Target: HigA2-like helix-turn-helix domain-containing protein, from Gammaproteobacteria: MNRVEGVSLVFQINFTVKPHKQKDMIHALMNHSGLMLSDLAVLIGFSIEKMRAVFLREDFFNEEEALKLVQCFCMAFGE
Starting nanobody, with residues numbered straight along the chain: DVQLQESGGGLVQAGGSLRLSCAASGSLSSQPMRGWWRQAPGKEREFVARISDGEGDLLADSVKGRFTISIDSAENTLALQMNRLKPEDTAVYYCFALKRKMYWGQGTQVTVSS

Structure prediction before any mutation:
Amino acid sequence: MNRVEGVSLVFQINFTVKPHKQKDMIHALMNHSGLMLSDLAVLIGFSIEKMRAVFLREDFFNEEEALKLVQCFCMAFGE
Amino acid sequence: DVQLQESGGGLVQAGGSLRLSCAASGSLSSQPMRGWWRQAPGKEREFVARISDGEGDLLADSVKGRFTISIDSAENTLALQMNRLKPEDTAVYYCFALKRKMYWGQGTQVTVSS
Repeated sequence: MNRVEGVSLVFQINFTVKPHKQKDMIHALMNHSGLMLSDLAVLIGFSIEKMRAVFLREDFFNEEEALKLVQCFCMAFGE
Repeated sequence: DVQLQESGGGLVQAGGSLRLSCAASGSLSSQPMRGWWRQAPGKEREFVARISDGEGDLLADSVKGRFTISIDSAENTLALQMNRLKPEDTAVYYCFALKRKMYWGQGTQVTVSS
């Protein structure tokens, strides 16, 4: 997908769920919402254990889970 | 901004039903995540349910099959239908909306007598 020069920003945006970004997105959601990590996990629909592990960079969300995180992020910060 | 007001709380016997409503003043023209949290005396607040147009509904395991969350799009009113109520459902119920920031209602008391 990224082999062609001038690939649209839409294709580049599709990579926003990279593992190293997941902690930062969780942190931003906590700050935006004012929720503790465990409450945020429950709100999005993740187990508290998985959310904590990703926040500590001990684990990562798969593609489906990362999409849920991105959707919540976009709803909170998007217009 | 947005102000949220709950209604529909009250006293009900175990096994009964209540329907909570949450009205918003101001505009929620974009698609915020909306839902309900509850807090019983001496306990930490507990997630109950949330809904959004893009992701549908999510309910806490403790209320699945008994509670239903919905939005009346014409009136921009959030509802929580609570069936087969138990004494452990006794709490103050707060509606919330998440769009750019977190908005909370004032809360409505639900008391379920045994």
Every structure and every outcome below is computed, not measured, so any statement about binding is a prediction.

Step 1 makes one replacement in the starting design, which is the current lead: M33I, in CDR1. One nonpolar side chain gives way to another, shorter and branched. Does the design rank better or worse?

Result: It ranks worse, and the starting design stays the current lead. There, the binder's M33 packs against the target's L43, a nonpolar helix residue. With I33 the modelled complex is too uncertain for contacts to be read. Both side chains are nonpolar, so the contacts alone don't explain the loss.

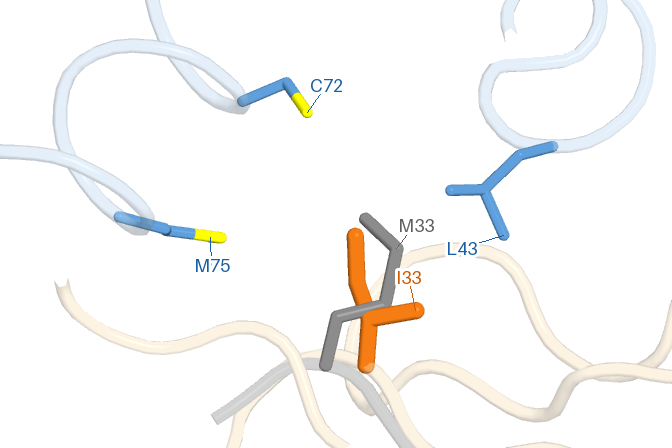
M33I in CDR1, with the old side chain in gray, the new one in orange and target residues L43, C72 and M75 in blue. Only one of the repeated predictions is pictured each time, with dashes for its possible hydrogen bonds; the discussion ignores those that don't recur across predictions.

Step 2 combines three replacements: R50W and L58F in CDR2, and R100G in CDR3. What happens when two arginines go and a larger ring comes in at position 58?

Result: The trio is predicted to impair binding, and the lead is unchanged. In the lead, R50 hydrogen-bonds through its side chain to the backbone of the target's L43 and also packs on that residue. R100 forms a salt bridge with the target's E79, while L58 only grazes the stretch from V42 to G45. The new model is not reliable enough to show what replaces these contacts. Losing two positive charges may contribute, but the three effects can't be separated.

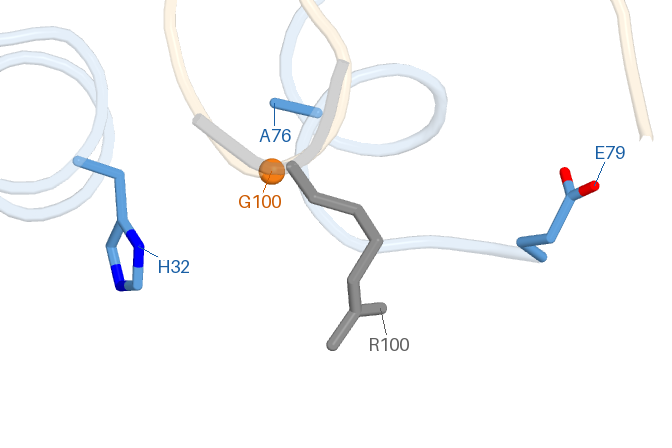
R100G in CDR3, shown with target residues H32, A76 and E79.

Step 3 tries a single replacement in CDR2, E55K, which reverses the charge. Does the sign of the charge matter here?

Result: Hardly at all: predicted affinity is about the same, and K55 is not carried forward. The binder's E55 lies at the edge of the interface, lightly touching the target's K68 and Q71. K55 touches Q71 and M75 just as lightly. Contacts this slight probably carry little weight, whatever the charge.

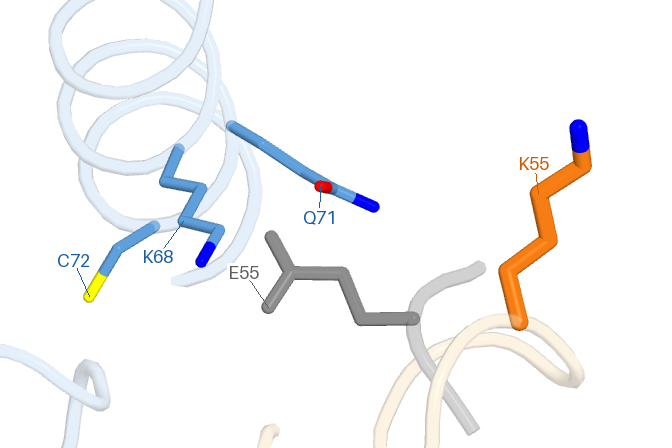
E55K in CDR2, shown with target residues K68, Q71 and C72.

Step 4 returns to the same position of the lead with a different side chain: E55H. Can a polar ring do more here than the acid?

Result: Binding is predicted to stay about level, so E55 remains. This time the contacts do change: H55 hydrogen-bonds to the target's Q71 and packs against it, where E55 only brushed by. An extra hydrogen bond at the rim may be offset by what the polar groups give up in leaving water.

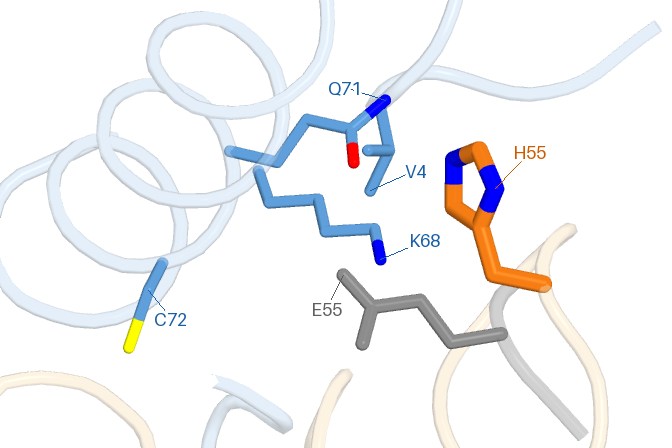
E55H in CDR2, shown with target residues V4, K68, Q71 and C72.

Step 5 again makes three replacements: L58F in CDR2, with L98T and R100Q in CDR3. How does the lead fare with a smaller, more polar residue at 98 and an uncharged one at 100?

Result: A predicted loss, and the starting design is still the lead. Its L98 lightly touches the target's S33 and L43, and its R100 holds the salt bridge with E79. Q100 cannot form that salt bridge, because it has no charge, and T98 offers less nonpolar surface. Either could matter, but the modelled pose is uncertain and no single replacement can be blamed.

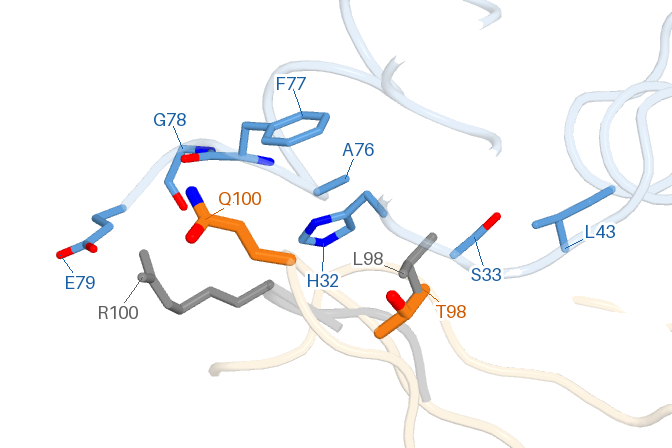
L98T and R100Q in CDR3, with the variant laid onto the earlier design's pose and target residues H32, S33, L43, A76, F77, G78 and E79 drawn.

Step 6 changes one CDR1 residue, Q31M, trading a polar side chain for a nonpolar one. Does the target notice?

Result: It ranks about the same, and Q31 is kept. Neither Q31 nor M31 makes a lasting contact with the target. With no partner in reach, the character of this side chain probably has little influence on the predicted interface.

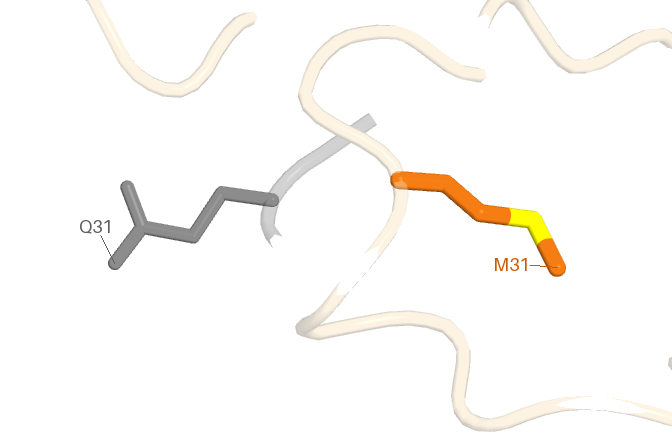
Q31M in CDR1, with the old binder laid onto the new pose and no target residue close enough to be drawn.

Step 7 moves to CDR3 with F96Y, which keeps the aromatic ring and adds a hydroxyl. Is the ring enough?

Result: No, the variant ranks worse, and F96 stays in the lead. F96 packs on the target's L43. Tyrosine could in principle offer a similar face, but its model is not settled enough to confirm any contact. The added polar group may be poorly suited to a nonpolar neighbor.

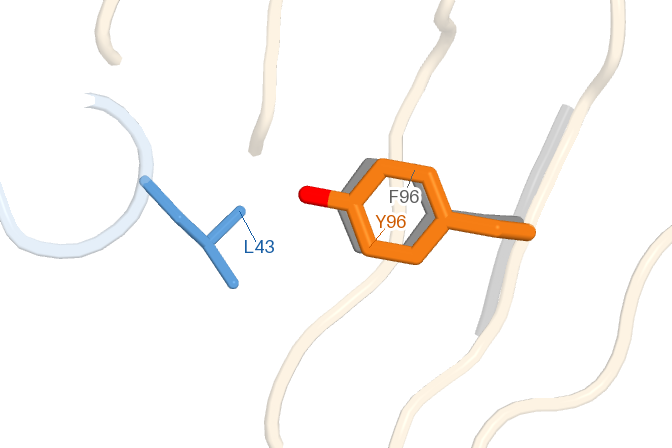
F96Y in CDR3, shown with target residue L43.

Step 8 puts another ring at the same position of the lead: F96H. How does a smaller, more polar ring compare with phenylalanine?

Result: Predicted affinity is lower, so the lead again keeps F96. The known contact is the old one, F96 against the target's L43; no dependable pose shows what H96 does. Histidine's polar ring is likely a weaker match for leucine than phenylalanine's nonpolar one.

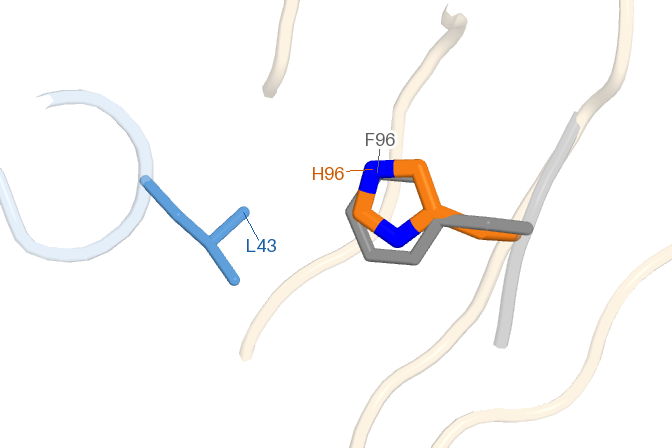
F96H in CDR3, shown with target residue L43.

Step 9 brings three replacements together: P32G in CDR1, with L98F and R100Y in CDR3. What do two added aromatic rings do, given that the arginine's charge is lost?

Result: The combination is predicted to improve binding. G32, F98 and Y100 all enter the new lead. The binder's F98 now packs on the target's S33 and A76, where L98 made only light contact. Y100 loses the salt bridge with E79 but packs on G78 and E79, and its backbone still hydrogen-bonds to H32. G32 touches M75 as faintly as P32 did. The broader aromatic contact may outweigh the lost charge pairing, though the gain belongs to the trio as a whole.

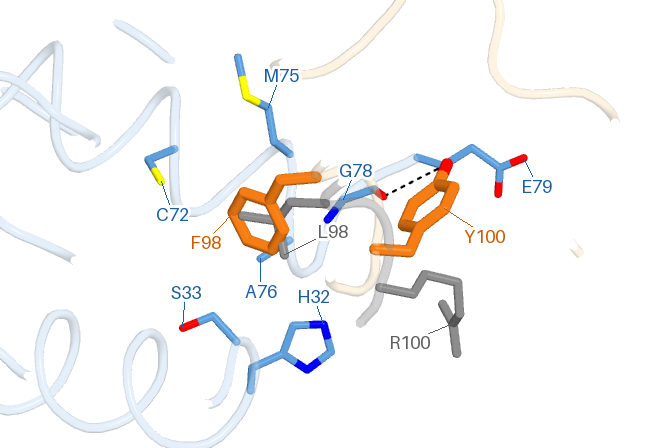
L98F and R100Y in CDR3, shown with target residues H32, S33, C72, M75, A76, G78 and E79.

Step 10 tests the new lead at a familiar position, with F96T. Can a small side chain without a ring serve there?

Result: The design ranks worse, and F96 is retained. Its packing on the target's L43 is the contact at stake, and the model with T96 is too unsure to show a substitute. Threonine is smaller and more polar, so it probably covers less of the leucine.

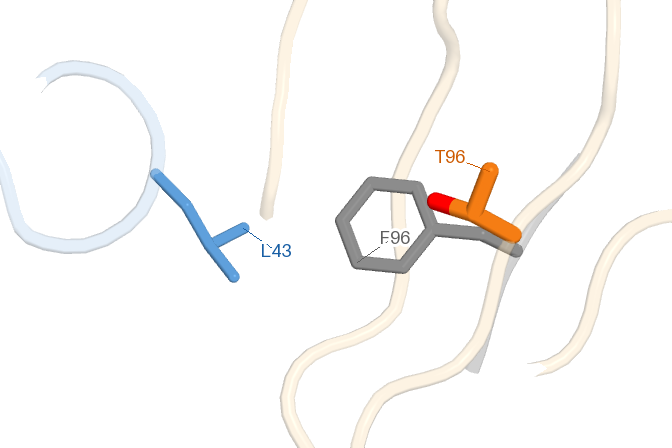
F96T in CDR3, shown with target residue L43.

Step 11 replaces a small polar residue in CDR2 with a long nonpolar one: S52M. Does the extra reach help or get in the way?

Result: There is a large predicted gain, and M52 joins the lead. S52 barely meets the target's M75, whereas M52 packs on both C72 and M75. Elsewhere, F98 gains packing on L29, and the side chain of K99 gains hydrogen bonds to the backbone of M75 and G78. Some contacts of M33 and Y100 are lost. The likeliest reason for the gain is the added nonpolar surface against this helix.

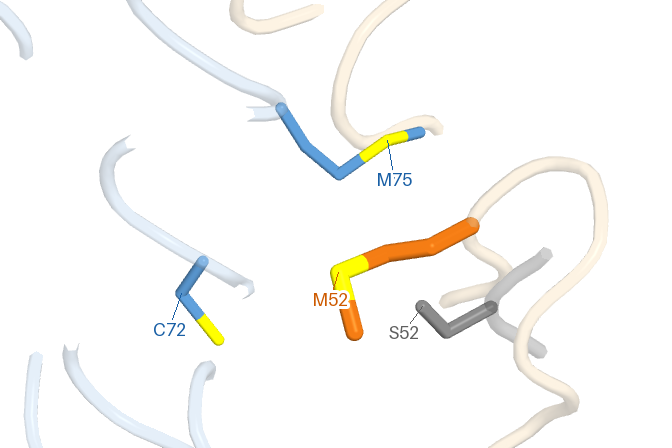
S52M in CDR2, shown with target residues C72 and M75.

Step 12 gives the glycine in CDR1 a polar side chain: G32N. Is there something useful for it to bond to?

Result: There is, yet the design ranks far worse, and G32 stays. The side chain of N32 hydrogen-bonds to the backbone of the target's M75. At the same time, K99 loses its hydrogen bonds to the backbone of M75 and G78, and M33 no longer packs on C72. One new bond probably doesn't repay those losses.

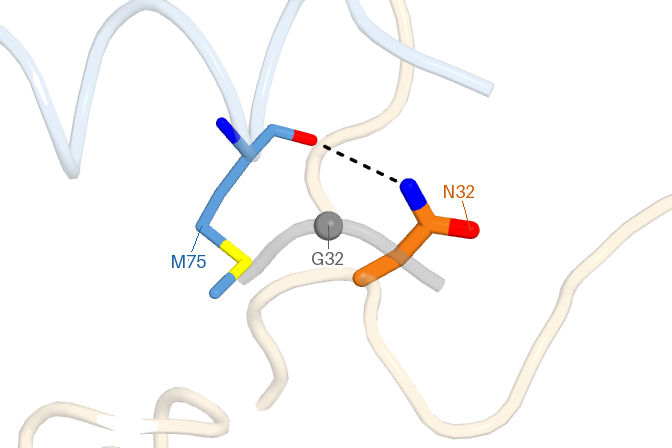
G32N in CDR1, shown with target residue M75.

Step 13 alters the lead at three places: G32D in CDR1, with F98L and K101G in CDR3. How much do these positions matter together?

Result: Predicted affinity is far lower, and none of the three is kept. In the lead, F98 packs on the target's L29, H32, S33 and A76, while G32 and K101 make only light contacts with M75 and H32. The variant's pose can't be trusted in detail. Leucine lacks the broad ring that F98 lays on the target, a plausible part of the loss, but the other two replacements may share in it.

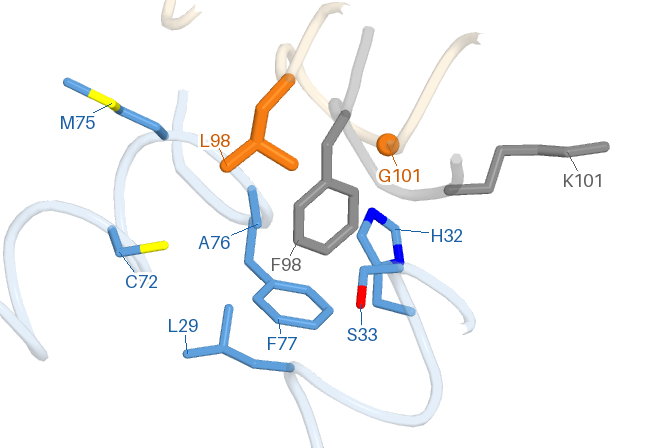
F98L and K101G in CDR3, shown with target residues L29, H32, S33, C72, M75, A76 and F77.

Step 14 changes position 98 alone, with F98Y. Does a hydroxyl on the ring add anything?

Result: It adds a hydrogen bond, from Y98 to the target's H32, but the design ranks worse and F98 remains. Y98 still packs on H32, S33 and A76, and now on M75, but no longer on L29. K99 also loses its hydrogen bonds to the backbone of M75 and G78. The new bond seems not to make up for the contacts that go.

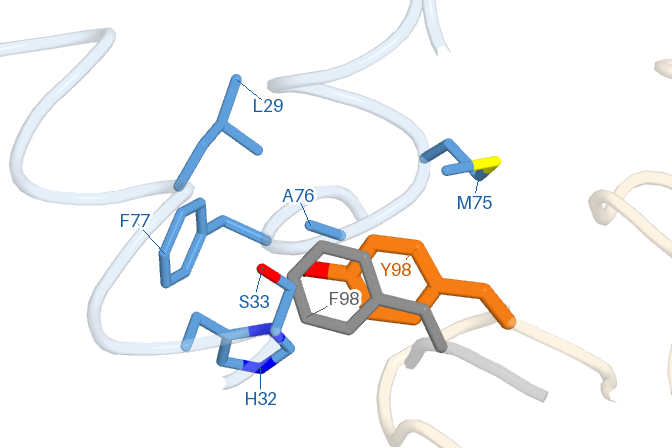
F98Y in CDR3, shown with target residues L29, H32, S33, M75, A76 and F77.

Step 15 places a long, positively charged side chain in CDR1: S30R. Does it find a partner?

Result: No steady one, and the ranking is about the same, so S30 is kept. The serine had no lasting target contact either. A charge that settles on nothing probably adds little.

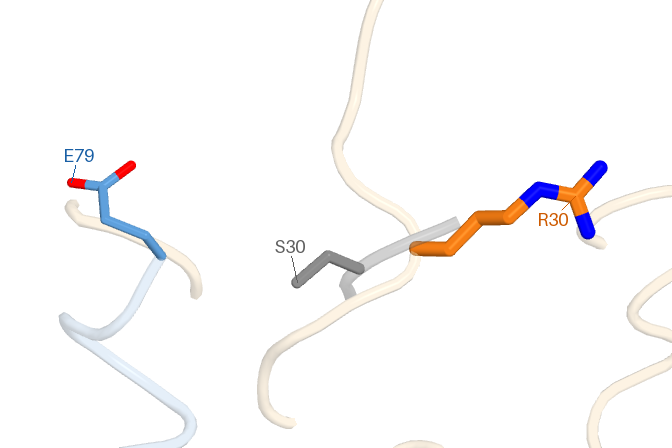
S30R in CDR1, shown with target residue E79.

Step 16 repeats the first replacement, M33I, but in a lead that now carries G32, M52, F98 and Y100. Is the answer the same in this new setting?

Result: It is not: here the replacement ranks better, and I33 enters the lead. M33 packs on the target's L43 and C72; I33 packs on both and on M75 as well. R50 gives up its packing on L43. The added nonpolar contact may account for the gain. Which of the earlier changes makes isoleucine acceptable is not something the contacts reveal.

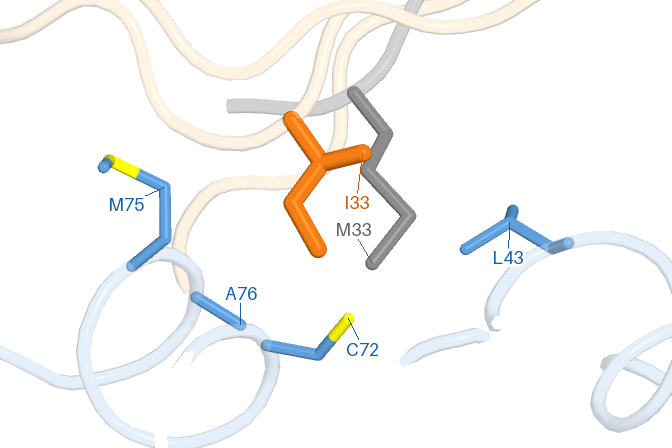
M33I in CDR1 of the later lead, shown with target residues L43, C72, M75 and A76.

The best design overall is this lead, with P32G, M33I, S52M, L98F and R100Y relative to the start. It ranks far better than the starting design, and its modelled interface is confident.
Final sequence: DVQLQESGGGLVQAGGSLRLSCAASGSLSSQGIRGWWRQAPGKEREFVARIMDGEGDLLADSVKGRFTISIDSAENTLALQMNRLKPEDTAVYYCFAFKYKMYWGQGTQVTVSS

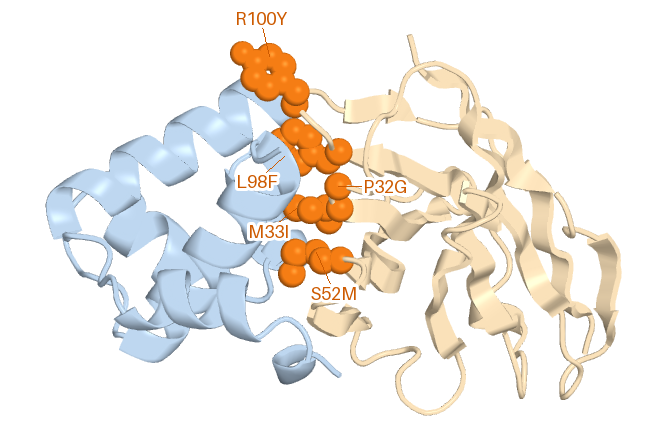
The whole final complex, with the target in pale blue, the binder in pale orange and the side chains that differ from the start as orange spheres.

What does this target want from a binder? The predictions favor nonpolar side chains against its helix residues L43, C72 and M75. Position 96 should stay phenylalanine: tyrosine, histidine and threonine all rank worse. Position 52 rewards a long nonpolar side chain. Position 33 also needs a nonpolar one, but whether methionine or isoleucine is better depends on the rest of the design.

At 98, phenylalanine suits the surface formed by L29, H32, S33 and A76, and a hydroxyl on that ring is best avoided. Tyrosine at 100 belongs to a successful trio, so its own share is unknown. Glycine at 32 is worth keeping: asparagine there is costly, and aspartate fails in company with other changes. K99 was never replaced, but its hydrogen bonds to the backbone of M75 and G78 appear in the better designs and vanish in two weaker ones, so changes that disturb them deserve caution.

R50 still hydrogen-bonds to the target's backbone at L43 and I44, though its replacement was tried only alongside others. W37, F47 and M102 also pack on the target and were never varied. Positions 30, 31 and 55 offer little leverage with the side chains tried.